The target is NLRC5 from Bombina bombina.

Target sequence: MLPRLKHLRNLDLKLCGILDNIFKTLAHGFRSCQHLEEIILSWNSIGDEGACALATELNHMRKLRILDLEKNQITKQGAESVTQALISCLRIQVVRLWGNKISKDDEERLLEQEPRITF

Starting antibody Fv, numbered sequentially along each chain: VH: EVQLVESGGGLVQPGGSLRLSCAASGFNVLRHEMHWVRQAPGKGLEWVASIWELLNQRYYADSVKGRFTISADTSKNTAYLQMNSLRAEDTAVYYCARQKRFRRYNSQVLVYWGQGTLVTVSS VL: DIQMTQSPSSLSASVGDRVTITCRASQSIEDSLAWYQQKPGKAPKLLIYSSDNLYSGVPSRFSGSRSGTDFTLTISSLQPEDFATYYCQQNPIDPLTFGQGTKVEIK

Predicted complex (target, then binder):
């Protein structure tokens, strides 16, 4: 599916019942979608393994500006993986992580490292 | 530790130019919003300009649009305010400040401040 | 542009007094208001963010509240180190604007 969507600019999968193990596989396909500018994945069940898989693909998504991961099940470990990947992603404008399973102290620390994240 | 050090202030005639510098340490100027705020002698605070270099965003107060330019040099971790066509009313202490974001709030709050640099425009 | 009307412009008070300072926004800014303290010759310091959240290290005698577009900074028992000028600032939308300031002086 995703490899055939290489011209897609916006992908909205909000509230699609996506489980973490399914998303891990789905995220791999994102590297073939070089024109994506916005990805909405809010209100799913993405956890740390899915978030880490997405993080490894971010460097291939050269036009991505907006990544919405609100209301998933990402913890400190998944959020740190995404944050680390953002260091080299100079075109991304915002990554939304509100409503996940990240402590207040970890949210504050991550915001200091990467102000493009919102909690 | 976040630190901001302003420099470049001084005495200048109306119509002249100055460039203010804000040398930053403890964070990357590329990734955080930087602001200039000024305070005329005996007066209140007035926001002047902001830059978020990573997102290529620059904003100016109406009172300085067209005369002032905010910029950043990420290799020197320094923000600048180029001030042209200076007027007597530009006389002020100029502060450099950095925004801090707080979780669950979309407010831009100026937490880190330098000690300021005085610009005097004397006619 | 959002205008912030701060009052009073100055007040005199004694150590131990309860002090209130108000700001009114010209339109809704929700909770996006900060309060700063400034002493002569020094840069401003953040006291309160998002209308009622106490910044780290700020004494608990400081508090903030909101009613619609009216915002209040309260000092429950004024201390000698609290004689300063206080500013509100709205920050949801550029341009950022400050209130005119309130100077708190010793009576």
């Amino acid at each position: 599916m995703l490899p055939r969507l290489k011209h897609l600019r916006n992908l909205d999968l909000k509230l699609c019942g996506i489980l973490d193990n399914i998303f891990k596989t789905l995220a791999h396909g994102f590297r073939s979608c070089q024109h994506l500018e916005e990805i909405i994945l809010s209100w799913n069940s993405i956890g740390d393994e899915g978030a880490c898989a997405l993080a490894t693909e971010l460097n291939h998504m050269r036009k991505l500006r907006i990544l919405d991961l609100e209301k998933n099940q990402i913890t400190k470990q998944g959020a740190e993986s995404v944050t680390q990947a953002l260091i080299s992603c100079l075109r991304i404008q915002v990554v939304r992580l509100w409503g996940n399973k990240i402590s207040k102290d970890d949210e504050e620390r991550l915001l200091e490292q990467e102000p493009r994240i919102t909690f | 530790e976040v630190q901001l050090v302003e420099s470049g202030g001084g005495l200048v005639q109306p119509g002249g130019s100055l460039r203010l510098s804000c040398a930053a340490s403890g964070f990357n100027v590329l990734r955080h919003e930087m602001h200039w705020v000024r305070q005329a002698p005996g007066k209140g605070l007035e926001w002047v300009a902001s830059i978020w270099e990573l997102l290529n965003q620059r904003y100016y107060a109406d009172s300085v649009k067209g005369r002032f330019t905010i910029s950043a040099d990420t290799s020197k971790n320094t923000a600048y305010l180029q001030m042209n066509s200076l007027r007597a009313e530009d006389t002020a202490v100029y502060y450099c400040a950095r925004q801090k974001r707080f979780r669950r709030y979309n407010s831009q709050v100026l937490v880190y401040w330098g000690q300021g640099t005085l610009v005097t425009v004397s006619s | 542009d959002i205008q912030m009307t701060q009052s009073p412009s100055s007040l005199s008070a004694s150590v131990g007094d309860r002090v209130t300072i108000t700001c009114r926004a010209s339109q809704s800014i929700e909770d996006s208001l900060a309060w700063y303290q400034q002493k002569p010759g020094k840069a401003p310091k953040l006291l309160i963010y998002s209308s009622d959240n106490l910044y780290s290290g700020v004494p608990s005698r400081f508090s903030g509240s909101r009613s619609g577009t009216d915002f209040t900074l309260t000092i429950s028992s004024l201390q000698p180190e609290d004689f300063a000028t206080y500013y509100c600032q709205q920050n949801p939308i550029d341009p950022l604007t400050f209130g005119q300031g309130t100077k708190v002086e010793i009576k």

Nothing here is measured: every structure and every effect on binding is a computed prediction.

Problem: Heavy R101, in CDR-H3, packs on target P115. Classify the predicted effect of R101->K on binding as increased, decreased, or unchanged.

Solution: Increased, and the mutation enters the parent sequence. Lysine keeps P115, reaches target L111, and hydrogen-bonds to the backbone of target P115 and I117. Its compact charged tip probably fits this loop better than arginine's broad one.

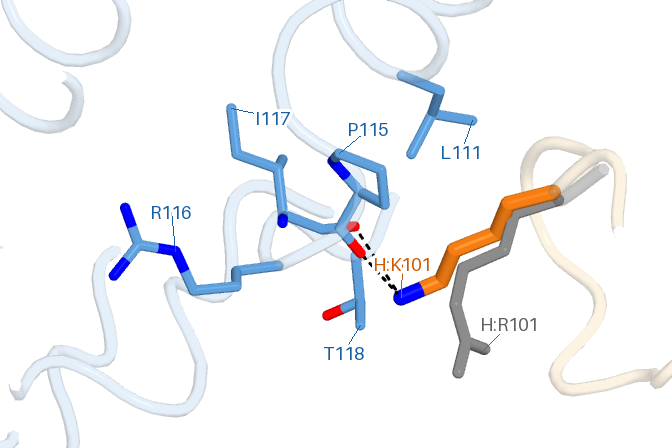
Heavy R101->K near target L111, P115 and I117, with the old side chain gray, the new one orange and the target blue. These views use one predicted model apiece and draw its polar contacts as dashes; only those that persist from model to model count as bonds in the text.

Problem: Light N53, in CDR-L2, makes no steady target contact. Does the N53->D variant enhance predicted binding?

Solution: No, modelled binding is essentially unaltered, and the parent sequence stands. Aspartate also stays clear of the target, so its charge presumably goes unfelt.

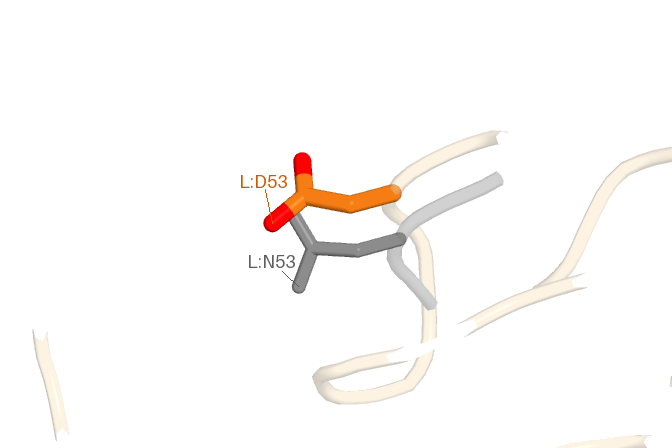
Light N53->D, with no target residue near enough to draw.

Problem: Heavy L55, in CDR-H2, rests against target Q93 and R116. Comment on whether L55->H favours or disfavours predicted binding.

Solution: It strongly disfavours predicted binding, so leucine stays. The variant cannot be placed reliably on the target, leaving its contacts unknown. A flat, polar ring may substitute poorly for leucine's branched hydrocarbon.

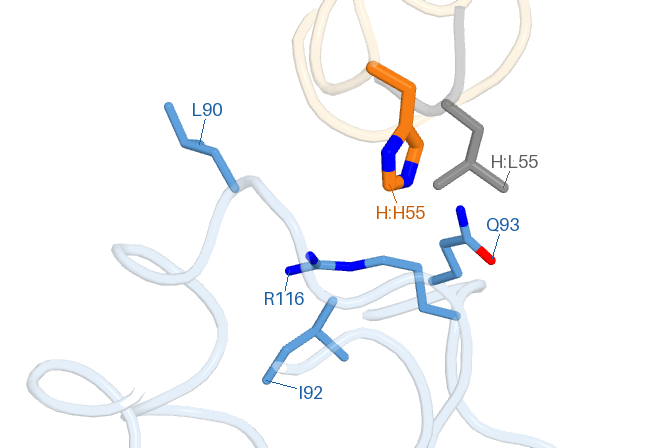
Heavy L55->H near target Q93 and R116.

Problem: Heavy R103, in CDR-H3, forms a salt bridge with target E107 and packs on target K104 and E108, close to K104's like charge. Classify the predicted effect of R103->F on binding.

Solution: Decreased, and the mutation is dropped. Phenylalanine lies against K104, E107 and E108, but the salt bridge goes, as does heavy R104's backbone hydrogen bond to target F119. Leaving E107 without a polar partner here probably outweighs relieving the repulsion.

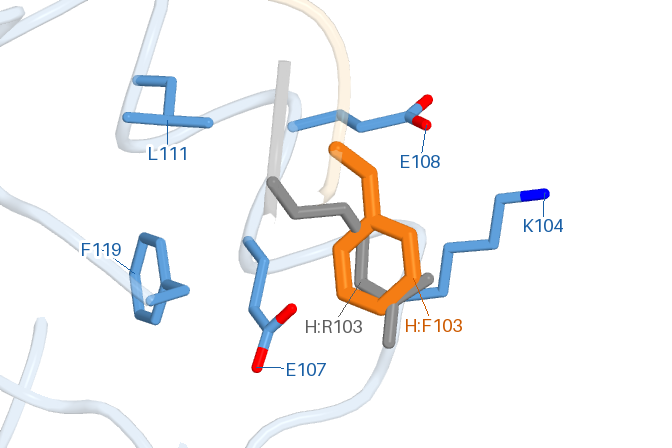
Heavy R103->F near target K104, E107 and E108.

Problem: Heavy L54, in CDR-H2, packs on target L90 and R116. Does the L54->V variant enhance predicted binding?

Solution: No, predicted binding is about the same, and leucine is retained. Valine touches the same residues, apparently offering enough hydrophobic surface despite its smaller size.

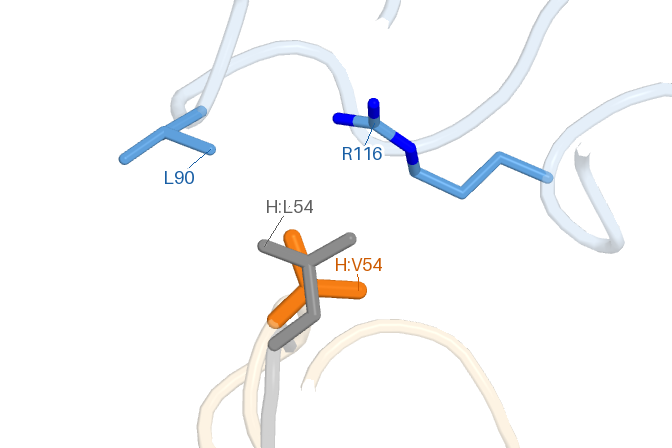
Heavy L54->V near target L90 and R116.

Problem: Heavy H32, in CDR-H1, hydrogen-bonds to the backbone of target E112 and packs on E112 and P115. Comment on whether H32->Q favours or disfavours predicted binding.

Solution: It disfavours binding in the prediction and is not kept. Glutamine preserves the hydrogen bond but loses the packing, which suggests that histidine's ring supplies useful surface.

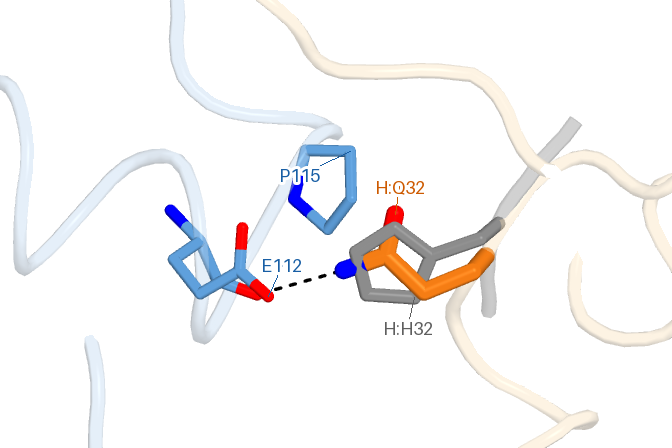
Heavy H32->Q near target E112 and P115.

Problem: Heavy R104, in CDR-H3, packs on target W98 and makes a backbone-to-backbone hydrogen bond with target F119. Classify the predicted effect of R104->E on binding.

Solution: Decreased, so arginine remains. Glutamate gives up those contacts and forms a salt bridge with target K104, but sits near the like charge of target E108. Heavy L55 also loses its packing on target R116, and heavy K101 on target P115. Repulsion and loosened packing probably outweigh the new bridge.

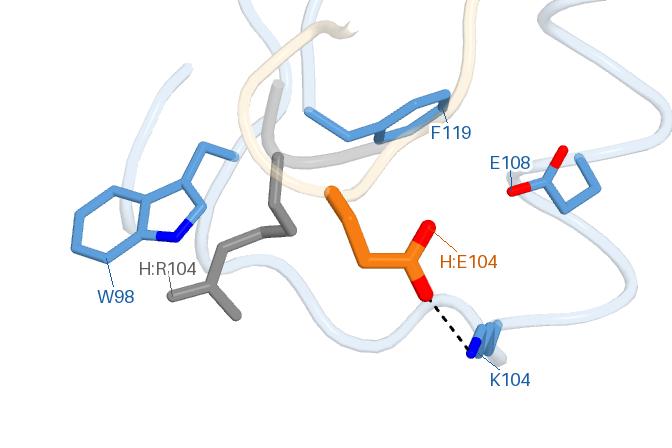
Heavy R104->E near target W98, K104, E108 and F119.

Problem: Heavy L55 lies against target Q93 and R116. Does the L55->F variant enhance predicted binding?

Solution: No, it sharply reduces predicted binding and is discarded. Phenylalanine touches the same residues, so the contacts do not explain the loss. As with histidine, a ring may be the wrong shape.

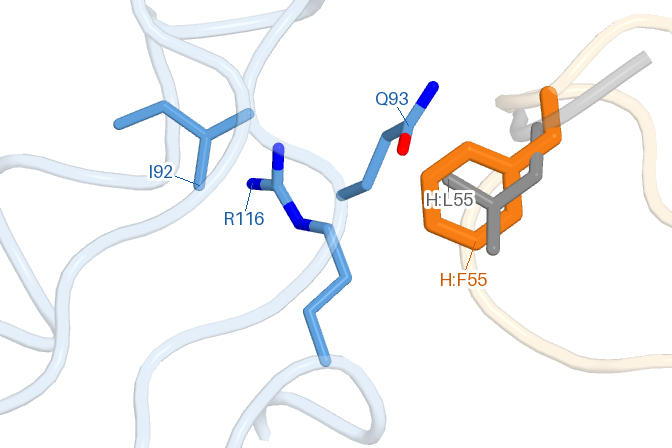
Heavy L55->F near target Q93 and R116.

Problem: Heavy R103 pairs with target E107 while packing on target E108 and the like-charged K104. Comment on whether R103->S favours or disfavours predicted binding.

Solution: It favours predicted binding and joins R101->K in the parent sequence. Serine hydrogen-bonds to target E107, packs on E107 and E108, and bonds to E108 through its own backbone. Like phenylalanine it removes the charge beside K104, but it still gives E107 a polar partner, which likely makes the difference.

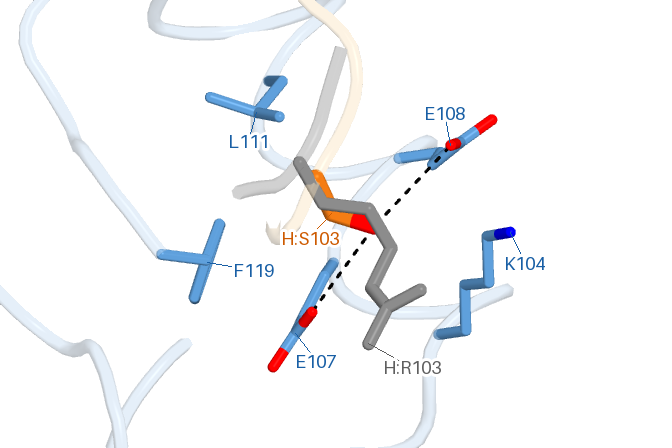
Heavy R103->S near target K104, E107 and E108.

Problem: With heavy S103 in place, heavy H32 still bonds to the backbone of target E112 and packs on E112 and P115. Classify the predicted effect of H32->Q on binding now.

Solution: Essentially unchanged, and histidine stays. This time glutamine holds P115 as well as the hydrogen bond, and heavy K100 gains a salt bridge with target E112. These may offset the lost ring, so a mutation's cost can depend on its background.

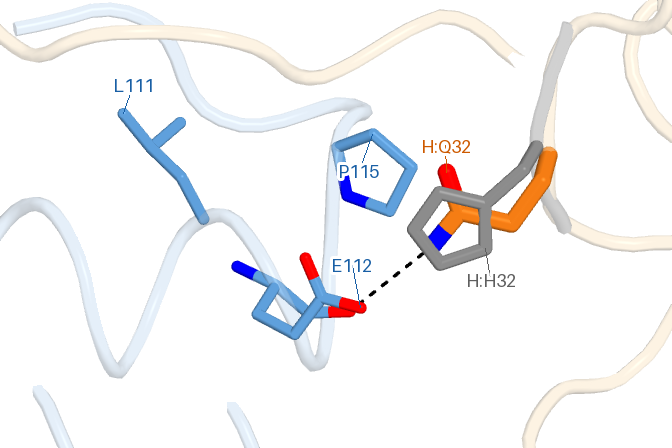
Heavy H32->Q near target L111, E112 and P115.

Problem: Heavy L55 still packs on target Q93 and R116. Does the L55->N variant enhance predicted binding?

Solution: No, it reduces predicted binding, though less severely than the rings did in earlier steps, and is left out. Asparagine only grazes those residues. It resembles leucine in outline, but its polar amide probably cannot replace the hydrophobic packing.

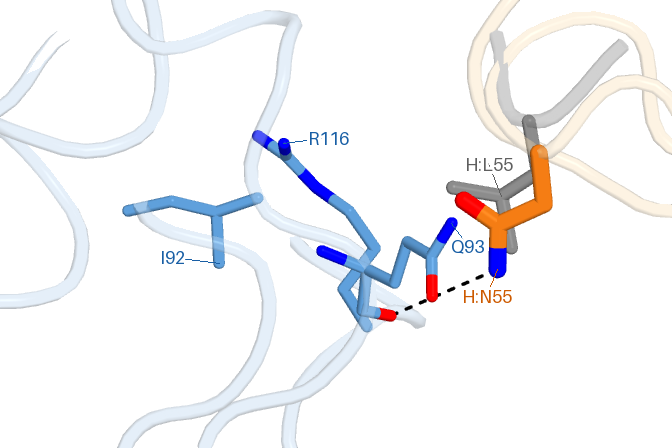
Heavy L55->N near target Q93 and R116.

Problem: Heavy L54 sits against target L90 and R116. Comment on whether L54->I favours or disfavours predicted binding.

Solution: It favours predicted binding and becomes part of the parent sequence. Isoleucine has the same partners, and heavy W52 even loses its packing on target R116, so the contacts do not account for the gain. Combining valine's branching with leucine's size may give a closer fit.

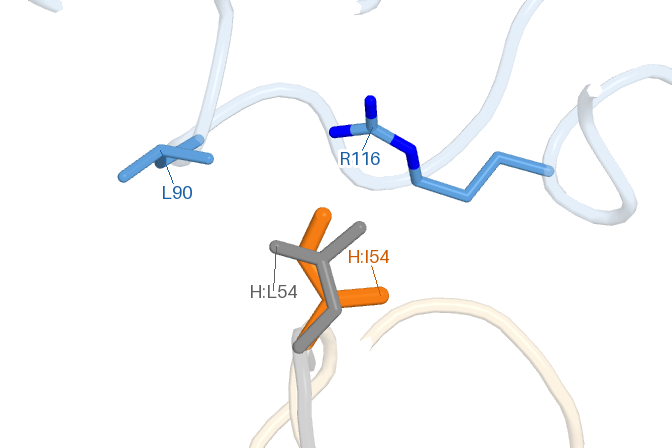
Heavy L54->I near target L90 and R116.

Problem: Heavy I54 now packs on target L90 and R116. Classify the predicted effect of I54->P on binding.

Solution: Greatly decreased, so isoleucine remains. Proline keeps R116 but loses L90, and heavy L55 comes off R116 while heavy W52 regains it. Proline probably lacks the reach for L90, and its constrained backbone may reshape the loop.

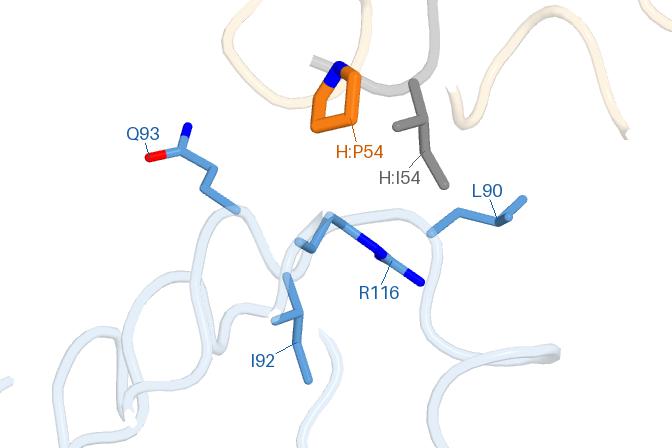
Heavy I54->P near target L90, Q93 and R116.

Problem: Heavy N106, in CDR-H3, has no lasting contact with the target. Does the N106->S variant enhance predicted binding?

Solution: No, computed binding is about the same, and the parent sequence stands. Serine makes no steady contact either, which likely explains the tolerance.

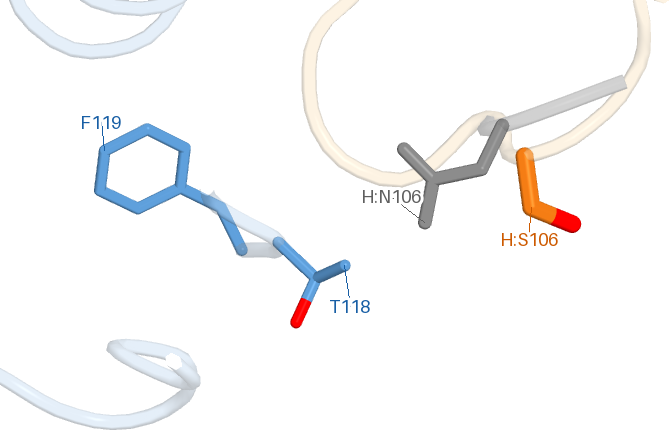
Heavy N106->S near target T118 and F119.

Problem: Heavy I54 rests on target L90 and R116. Comment on whether I54->A favours or disfavours predicted binding.

Solution: It strongly disfavours predicted binding and is not adopted. Alanine just brushes L90 and loses R116. A methyl group seems too small for a space that valine, leucine and isoleucine can occupy.

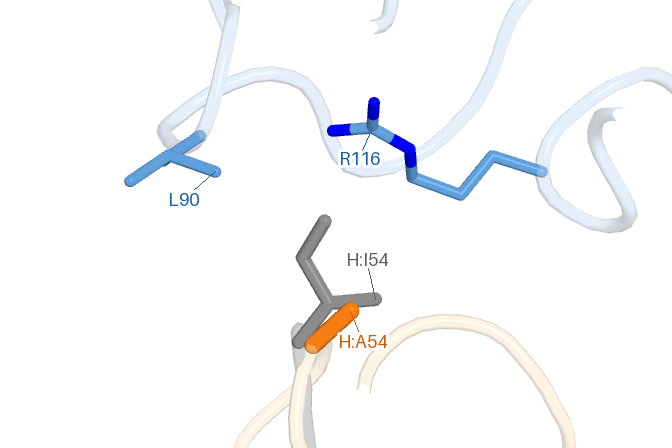
Heavy I54->A near target L90 and R116.

The best design carries heavy L54->I, R101->K and R103->S. It is predicted to bind far better than the start, with a confidently modelled interface.

Final sequence: VH: EVQLVESGGGLVQPGGSLRLSCAASGFNVLRHEMHWVRQAPGKGLEWVASIWEILNQRYYADSVKGRFTISADTSKNTAYLQMNSLRAEDTAVYYCARQKKFSRYNSQVLVYWGQGTLVTVSS VL: DIQMTQSPSSLSASVGDRVTITCRASQSIEDSLAWYQQKPGKAPKLLIYSSDNLYSGVPSRFSGSRSGTDFTLTISSLQPEDFATYYCQQNPIDPLTFGQGTKVEIK

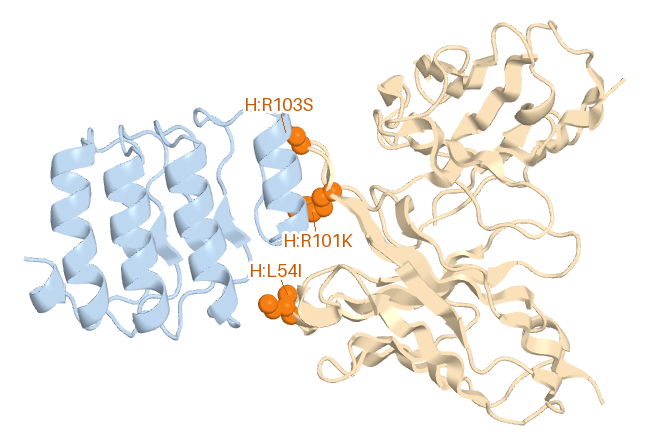
The final complex, with the target pale blue, the antibody pale orange and the mutated side chains as orange spheres.

The predictions favour an interface carried by the heavy chain. Against target L90, Q93 and R116, they call for branched aliphatic side chains: isoleucine at heavy 54 and leucine at heavy 55. Avoid alanine or proline at 54, and rings or asparagine at 55.

Along the target's C-terminal loop, lysine is preferred at heavy 101, where it bonds to the backbone of P115 and I117. On the helix bearing target K104, E107 and E108, the predictions favour a small, neutral hydrogen-bonding residue at heavy 103, namely serine, over arginine or phenylalanine. Arginine at heavy 104, which pairs with target E107 in the final model, is preferred to glutamate.

Histidine is the safer choice at heavy 32, against target E112 and P115. Heavy R31 and R98 form modelled salt bridges with target E114 and E112 respectively, and heavy W52 packs on target P115, though these positions remain untested. The mutations at light 53 and heavy 106, which make no steady contact, offer no predicted gain.